# Fitting a minibinder to a RelE/ParE toxin

The starting design is a 66-residue helical minibinder that lays its first helix across a type II toxin-antitoxin system RelE/ParE family toxin from Vibrio tritonius. Every structure and effect on binding here is a model's prediction, plausible perhaps, but unmeasured.

Target: MAKRIYVTPLFNKDFLKSELCNGDLISACREIESGNYDASLGGLLYKQRIARKGQGKSGGYRAIVGARIHDVFVFLFLFAKNEQDNISKAEKEALKKLAAVYLKPKVDYAKLEAMVADGSLIKIE

Starting binder: EEEEEEEEESTLFRIALALAEAIIYDRRYRKDKELSEEDRRLIRFYEAKRRGDEAAARELLEYLEQ

Backbone model:
């Protein structure tokens, strides 16, 4: 049940400009764990819709998340649906490589925590 | 005083920069890991951007788009 949730500085820059909060990210992880994600993109990469509370009609955000489900989630990239319909093939391939840095061949928790201490990664909660 | 709002850079540029930075950090923890040719290109892209060589950084980014 205890899982580790991180966000990259790339994600965080857009996250801080958004109206989303940490609770939205935690809820998104729970949805992914339950099999309720928009798409599996391969390479441990998932696309997830994050609806703004009270704004769940149209619009909202999409998060690209690297995950070993039930273990570690790393939010990699955030975009608003009204700004971008999807990510390009090149962008997806780069994000798969980014996920692999954090998650392959296996998760190195000491490395992730060292990156948090250095400011290269942000831990949620 | 700083480049706080870099919204002019493409999404791929932003992702590639983040990826290069992550590879550099990962290398500190796995020094015996052999870098792929693409990883080496990403590191060169990061270094070009860090030293302000915009032309070199853009050329390397275009290569990644193939």
């Amino acid at each position: 049940m205890a899982k580790r949730i991180y966000v990259t500085p790339l994600f965080n820059k857009d996250f801080l400009k958004s109206e989303l909060c940490n609770g939205d990210l935690i809820s998104a992880c729970r949805e992914i764990e339950s099999g309720n994600y928009d798409a599996s993109l391969g390479g441990l990469l998932y696309k997830q819709r994050i609806a703004r509370k009270g704004q769940g009609k149209s619009g909202g955000y999409r998060a690209i998340v690297g995950a070993r489900i039930h273990d570690v989630f790393v939010f990699l990239f955030l975009f608003a649906k009204n700004e971008q319909d999807n990510i390009s093939k090149a962008e997806k391939e780069a994000l798969k490589k980014l996920a692999a840095v954090y998650l392959k061949p296996k998760v190195d928790y000491a490395k992730l925590e060292a990156m948090v201490a250095d400011g290269s990664l942000i831990k949620i909660e | 005083e700083e480049e706080e709002e870099e919204e002019e850079e493409s999404t791929l540029f932003r992702i590639a920069l983040a990826l290069a930075e992550a590879i550099i950090y990962d290398r500190r923890y796995r020094k015996d890991k052999e870098l792929s040719e693409e990883d080496r290109r990403l590191i060169r892209f990061y270094e070009a951007k860090r030293r302000g060589d915009e032309a070199a950084a853009r050329e390397l980014l275009e290569y990644l788009e193939q």

Early in that helix, T11, L12, I15 and L19 cover target F77 and the helical stretch from A90 to L98. Binder R14 forms a salt bridge with target D14 and, like A18, touches target L10. Further along, Y25 meets target S120, while D26, Y29 and R30 gather around target K111. From the second helix, E38 pairs with target K97.

Each variant makes substitutions in the incumbent, the best binder so far, and is compared with it.

## What do T11H and D26W do?

These first-helix substitutions are predicted to be damaging. H11 trades contact with target E91 for a hydrogen bond to Q84. W26 lies against target V101, D108 and K111 but gives up the salt bridge to K111, which the added surface may not repay.

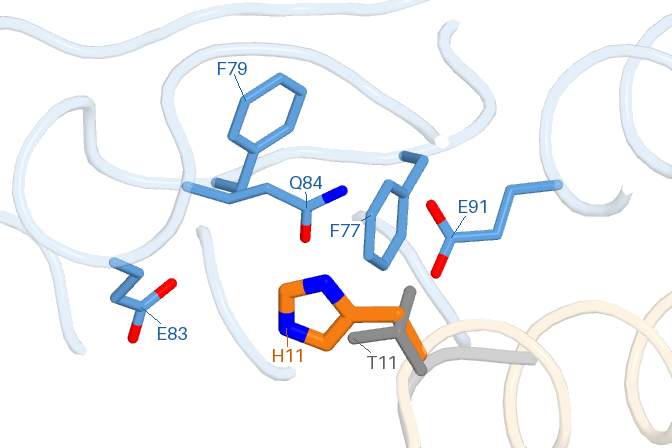
T11H near target F77, Q84 and E91, with the old side chain gray, the new one orange and target residues blue. In every panel, a dashed line is a polar contact in that particular model; some don't hold up in repeat predictions, and the text doesn't count them.

## How do Y25M and R30Y fare?

The pair is predicted to be advantageous and becomes the incumbent. M25 touches target S120, as tyrosine does. R30 puts a positive charge beside target K111, whereas Y30 rests against that lysine and hydrogen-bonds to D108. Relieving the repulsion plausibly helps, though neither substitution is tested alone.

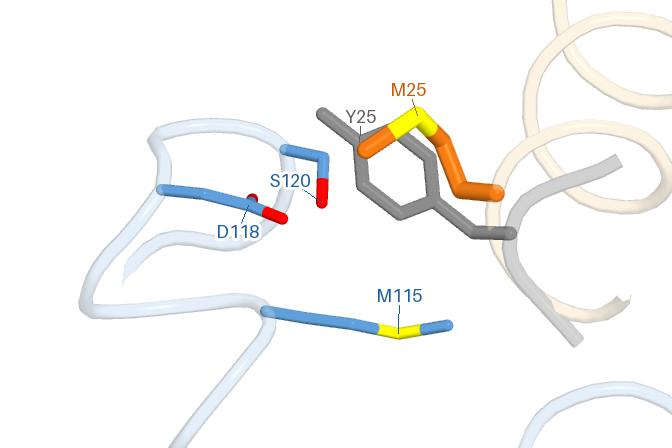
Y25M beside target M115, D118 and S120.

## What about I15K with Y29W?

The predicted damage is severe, and the model cannot place the binder with confidence. In the incumbent, I15 nestles against target E91, A94 and L95, and Y29 against K111 and A114. Burying a charge at the first site or a larger ring at the second could be responsible.

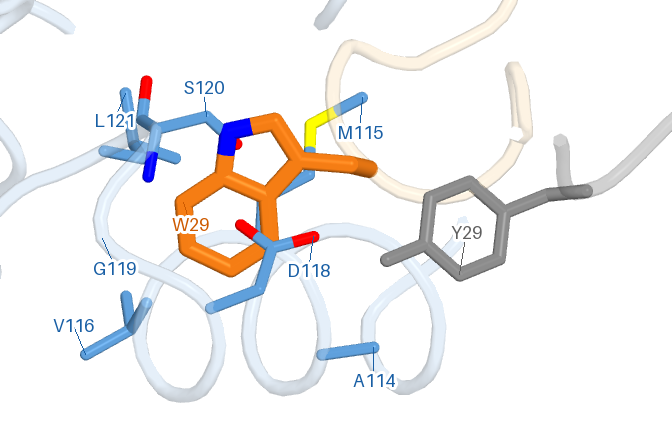
Y29W, overlaid on the earlier design's pose, near target A114, M115 and D118.

## Where do M25F and D39Q lead?

To a new incumbent, as the variant is predicted to be advantageous. Where methionine reaches only target S120, F25 settles among K111, A114, M115 and D118, a helical surface that seems to suit a flat, nonpolar ring. Binder Y29 also gains a hydrogen bond to the target's K111 backbone, though L19 and D26 each lose some packing. Position 39, in the second helix, has no lasting target contact either way, so its share is unclear.

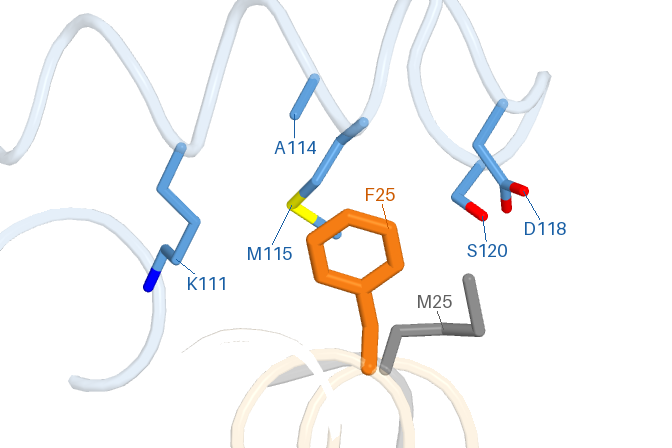
M25F with target K111, A114, M115 and D118.

## What happens with I24A and Y29W?

This variant is predicted to be strongly damaging. W29 adds target A110 and a hydrogen bond to D108, but loses the bond to the K111 backbone. Two poor results with tryptophan suggest it is too large here, although trimming I24, which makes no lasting target contact, could also weaken the binder's fold.

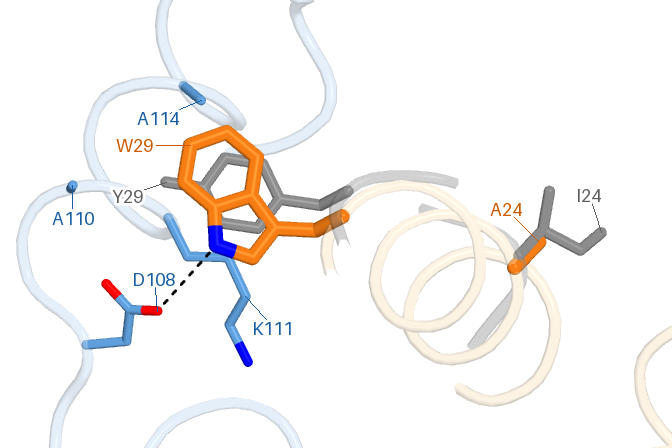
Y29W and I24A, with target D108, A110, K111 and A114.

## What comes of F25L and D26L?

The two leucines are predicted to be heavily damaging. L25 leaves the phenylalanine's patch for target S120, and L26 touches target V101 but cannot pair with K111. Binder Y29 loses its backbone hydrogen bond too. Nonpolar character alone seems a poor replacement for shape and charge.

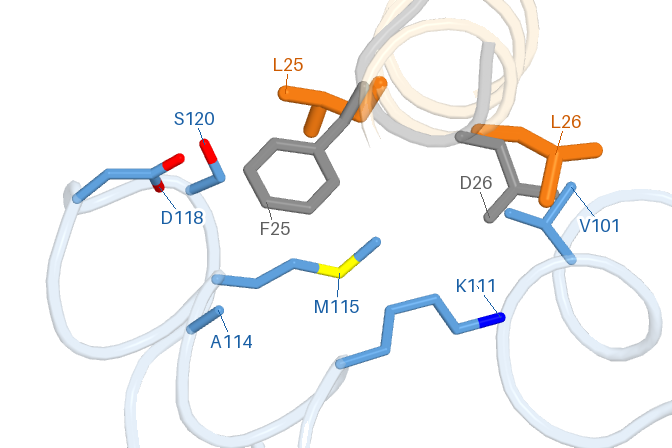
F25L and D26L near target V101, K111, M115 and S120.

## How does the binder take R14Y and I15W?

Together they are predicted to be very damaging. Y14 keeps target L10 but forfeits the salt bridge to D14. W15 reaches target F77, F79 and I87 while leaving A94, and binder A18 comes away from target L10. The bulky indole may be shifting the helix.

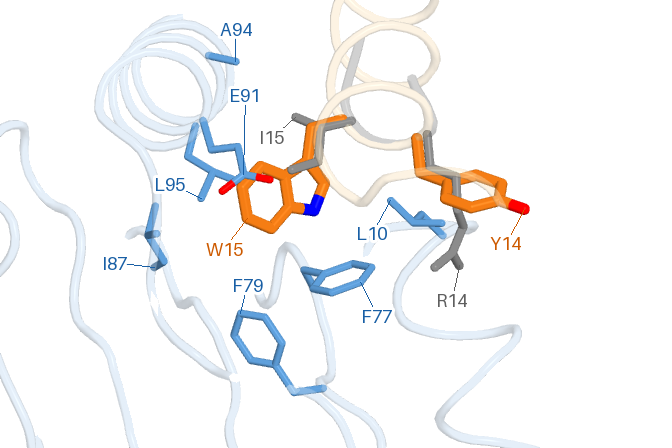
I15W and R14Y with target L10, F77, F79 and L95.

## What do A22F and E38R change?

The model predicts a strongly damaging effect. A22, midway along the first helix, touches just target V101, while F22 extends to Y102 and M115 and may crowd the interface. R38 turns the salt bridge with target K97 into a meeting of like charges.

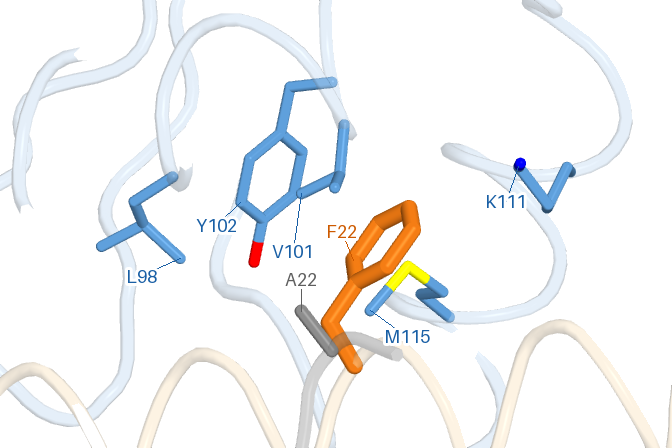
A22F beside target V101, Y102 and M115.

## What about Y29F with S36T?

These are predicted to be tolerated, with no real change, so the incumbent stays. F29 loses the hydrogen bond to the target's K111 backbone but still lies against K111 and A114, adding A110. The ring apparently matters more than its hydroxyl. Loop position 36 has no lasting target contact with either residue.

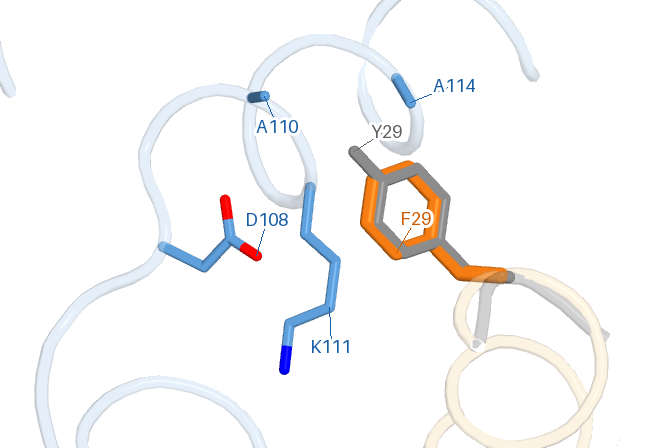
Y29F near target A110, K111 and A114.

## How do I15V and A22K play out?

Both together are predicted to be severely damaging. The shorter V15 keeps target A94 and L95 but loses E91. K22 hydrogen-bonds to the target's V101 backbone and reaches Y102 and M115, yet brings positive charge close to K111. Underfilling one site and overfilling the other may both cost.

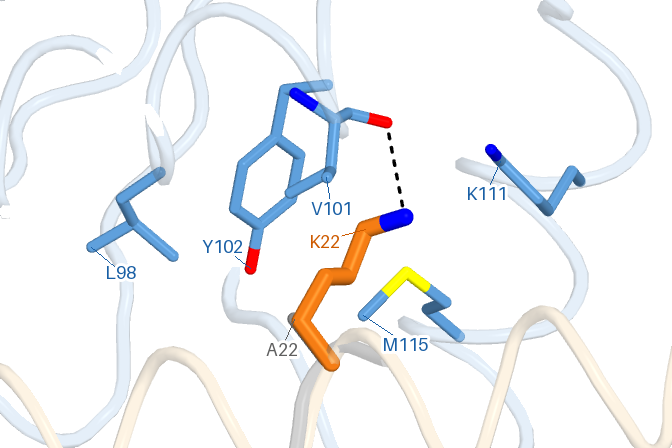
A22K with target V101, Y102, K111 and M115.

## What follows from R28K and L64R?

The variant is predicted to be damaging. In the incumbent, first-helix R28 forms a salt bridge with target D118, which the shorter lysine does not hold despite its matching charge. In the third helix, L64 only grazes target A90 and K97, and R64 makes no lasting contact.

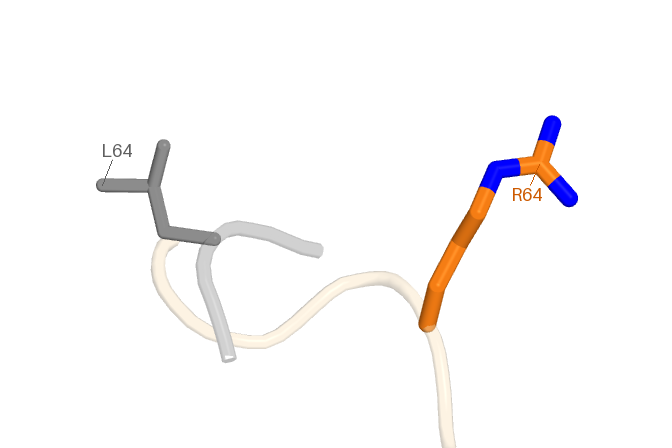
L64R, with the old binder overlaid on the new pose and no target residue close enough to draw.

## And F25H with L64R?

A damaging effect is predicted. H25 hydrogen-bonds to target D118 and touches S120, but leaves K111, A114 and M115, suggesting that a polar ring suits this patch less well. R64 here sits near target K97, a like charge.

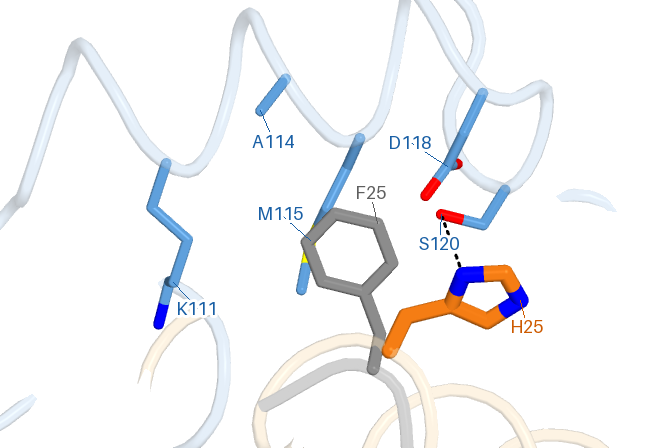
F25H beside target M115, D118 and S120.

## What do Q39D and A57P bring?

They are predicted to be damaging. Neither position holds a target contact before or after, and only binder E38's packing against target K97 is lost, so the contacts explain little. Proline may disturb the third helix.

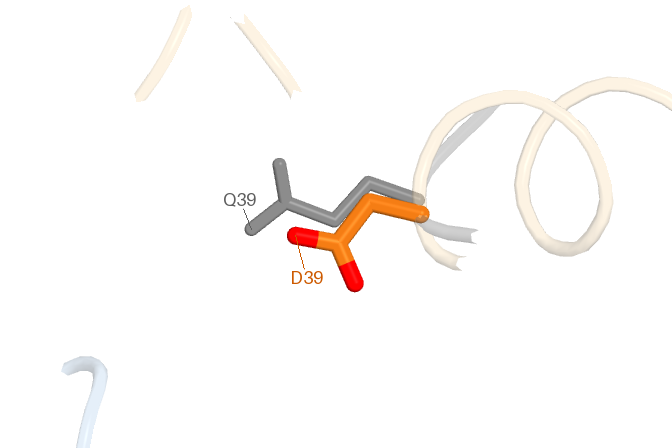
Q39D, with no target residue close enough to draw.

## How do F25L and Y30H compare?

Against the incumbent, the pair is predicted to be damaging. L25 merely brushes target M115 and S120, again missing the phenylalanine's fit. H30, shorter than tyrosine, hardly reaches target D108 and K111 and loses the hydrogen bond to D108.

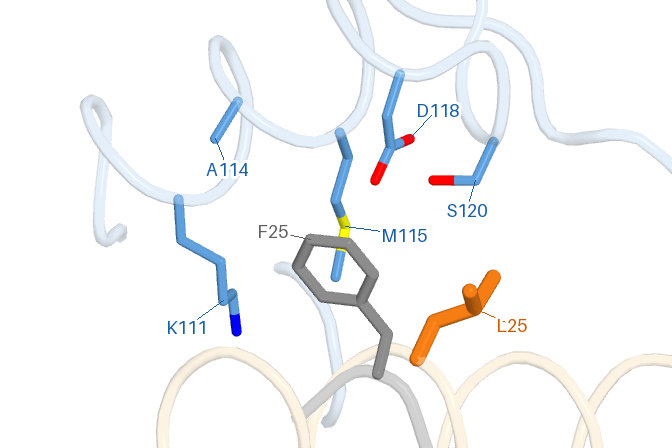
F25L with target K111, A114, M115 and S120.

## What happens with L19E and A22R?

The prediction is sharply damaging. E19 stays by target K97 but loses leucine's nonpolar contact with L98. R22 stretches to target Y102 and M115, as phenylalanine and lysine do. All three enlargements fare badly, hinting at limited room, though each comes with another substitution.

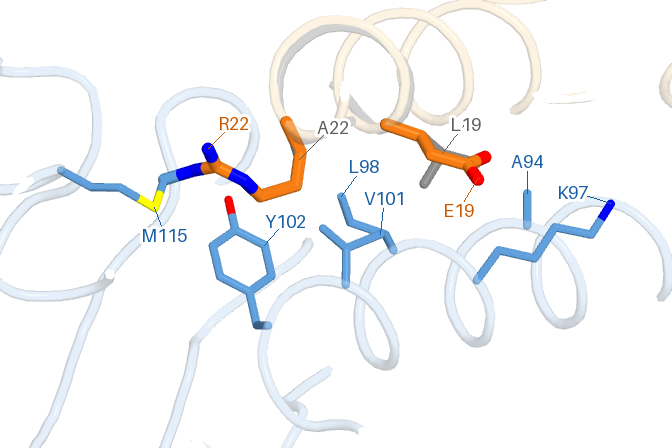
A22R and L19E near target K97, L98, V101 and Y102.

## Where do Y30R and L60A leave the design?

They are predicted to be highly damaging. Restoring arginine removes Y30's contacts with target D108 and K111, and binder F25 also slips off K111. Third-helix position 60 has no lasting target contact, so any cost of alanine there may lie in the fold.

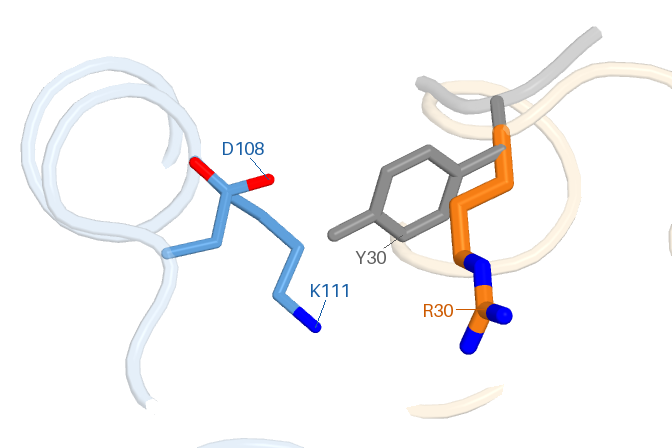
Y30R beside target D108 and K111.

## What about E38D with L64Y?

This combination is predicted to be damaging. D38 keeps the negative charge but seems too short to hold the salt bridge with target K97. Y64 gains a hydrogen bond to that lysine, apparently without making up the loss.

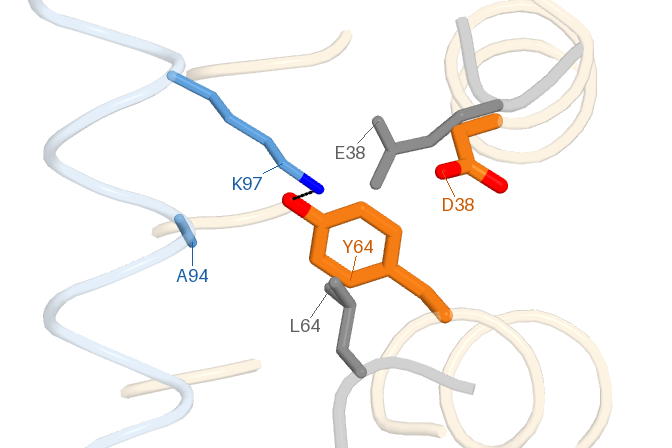
L64Y and E38D with target A94 and K97.

## How do L19K and Y30F fare?

The substitutions are predicted to be strongly damaging. K19 still lies against target K97 and L98, but puts positive charge beside a lysine and a nonpolar side chain. F30 keeps target K111 but lacks the hydroxyl that bonds to D108. Either change could account for the drop.

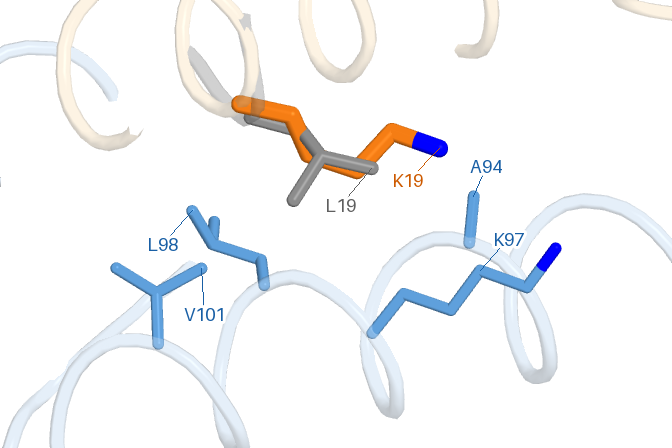
L19K near target A94, K97, L98 and V101.

## The resulting binder

The best design is the incumbent left by M25F and D39Q. It differs from the start by Y25F, R30Y and D39Q, and is predicted to be far better, with a confidently modelled interface.

Final binder: EEEEEEEEESTLFRIALALAEAIIFDRRYYKDKELSEEQRRLIRFYEAKRRGDEAAARELLEYLEQ

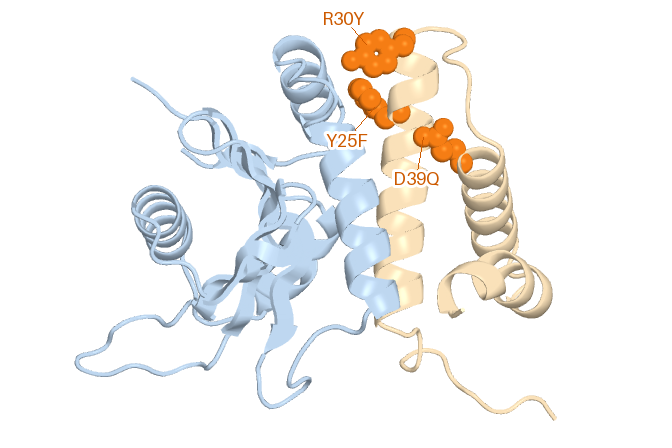
The final complex, with the target pale blue, the binder pale orange and side chains that differ from the start as orange spheres.

## What this target wants

Because substitutions come in pairs, these preferences are inferences. The predictions favor a long helix with T11 and L12 near target E91, medium-sized nonpolar I15 and L19 against target A94 to L98, and a small A22 facing target V101.

Further along, they favor binder aromatics around target K111: phenylalanine at 25, tyrosine or phenylalanine at 29, and tyrosine at 30, whose hydroxyl reaches target D108. Salt bridges seem to need reach as well as charge, with binder R14, D26, R28 and E38 meeting target D14, K111, D118 and K97, respectively.

The predictions disfavor charge at binder positions 15 and 19, bulk at 22, tryptophan at 15 or 29, and positive side chains near target K97 or K111. They also caution against trimming nonpolar residues or adding a helical proline away from the interface.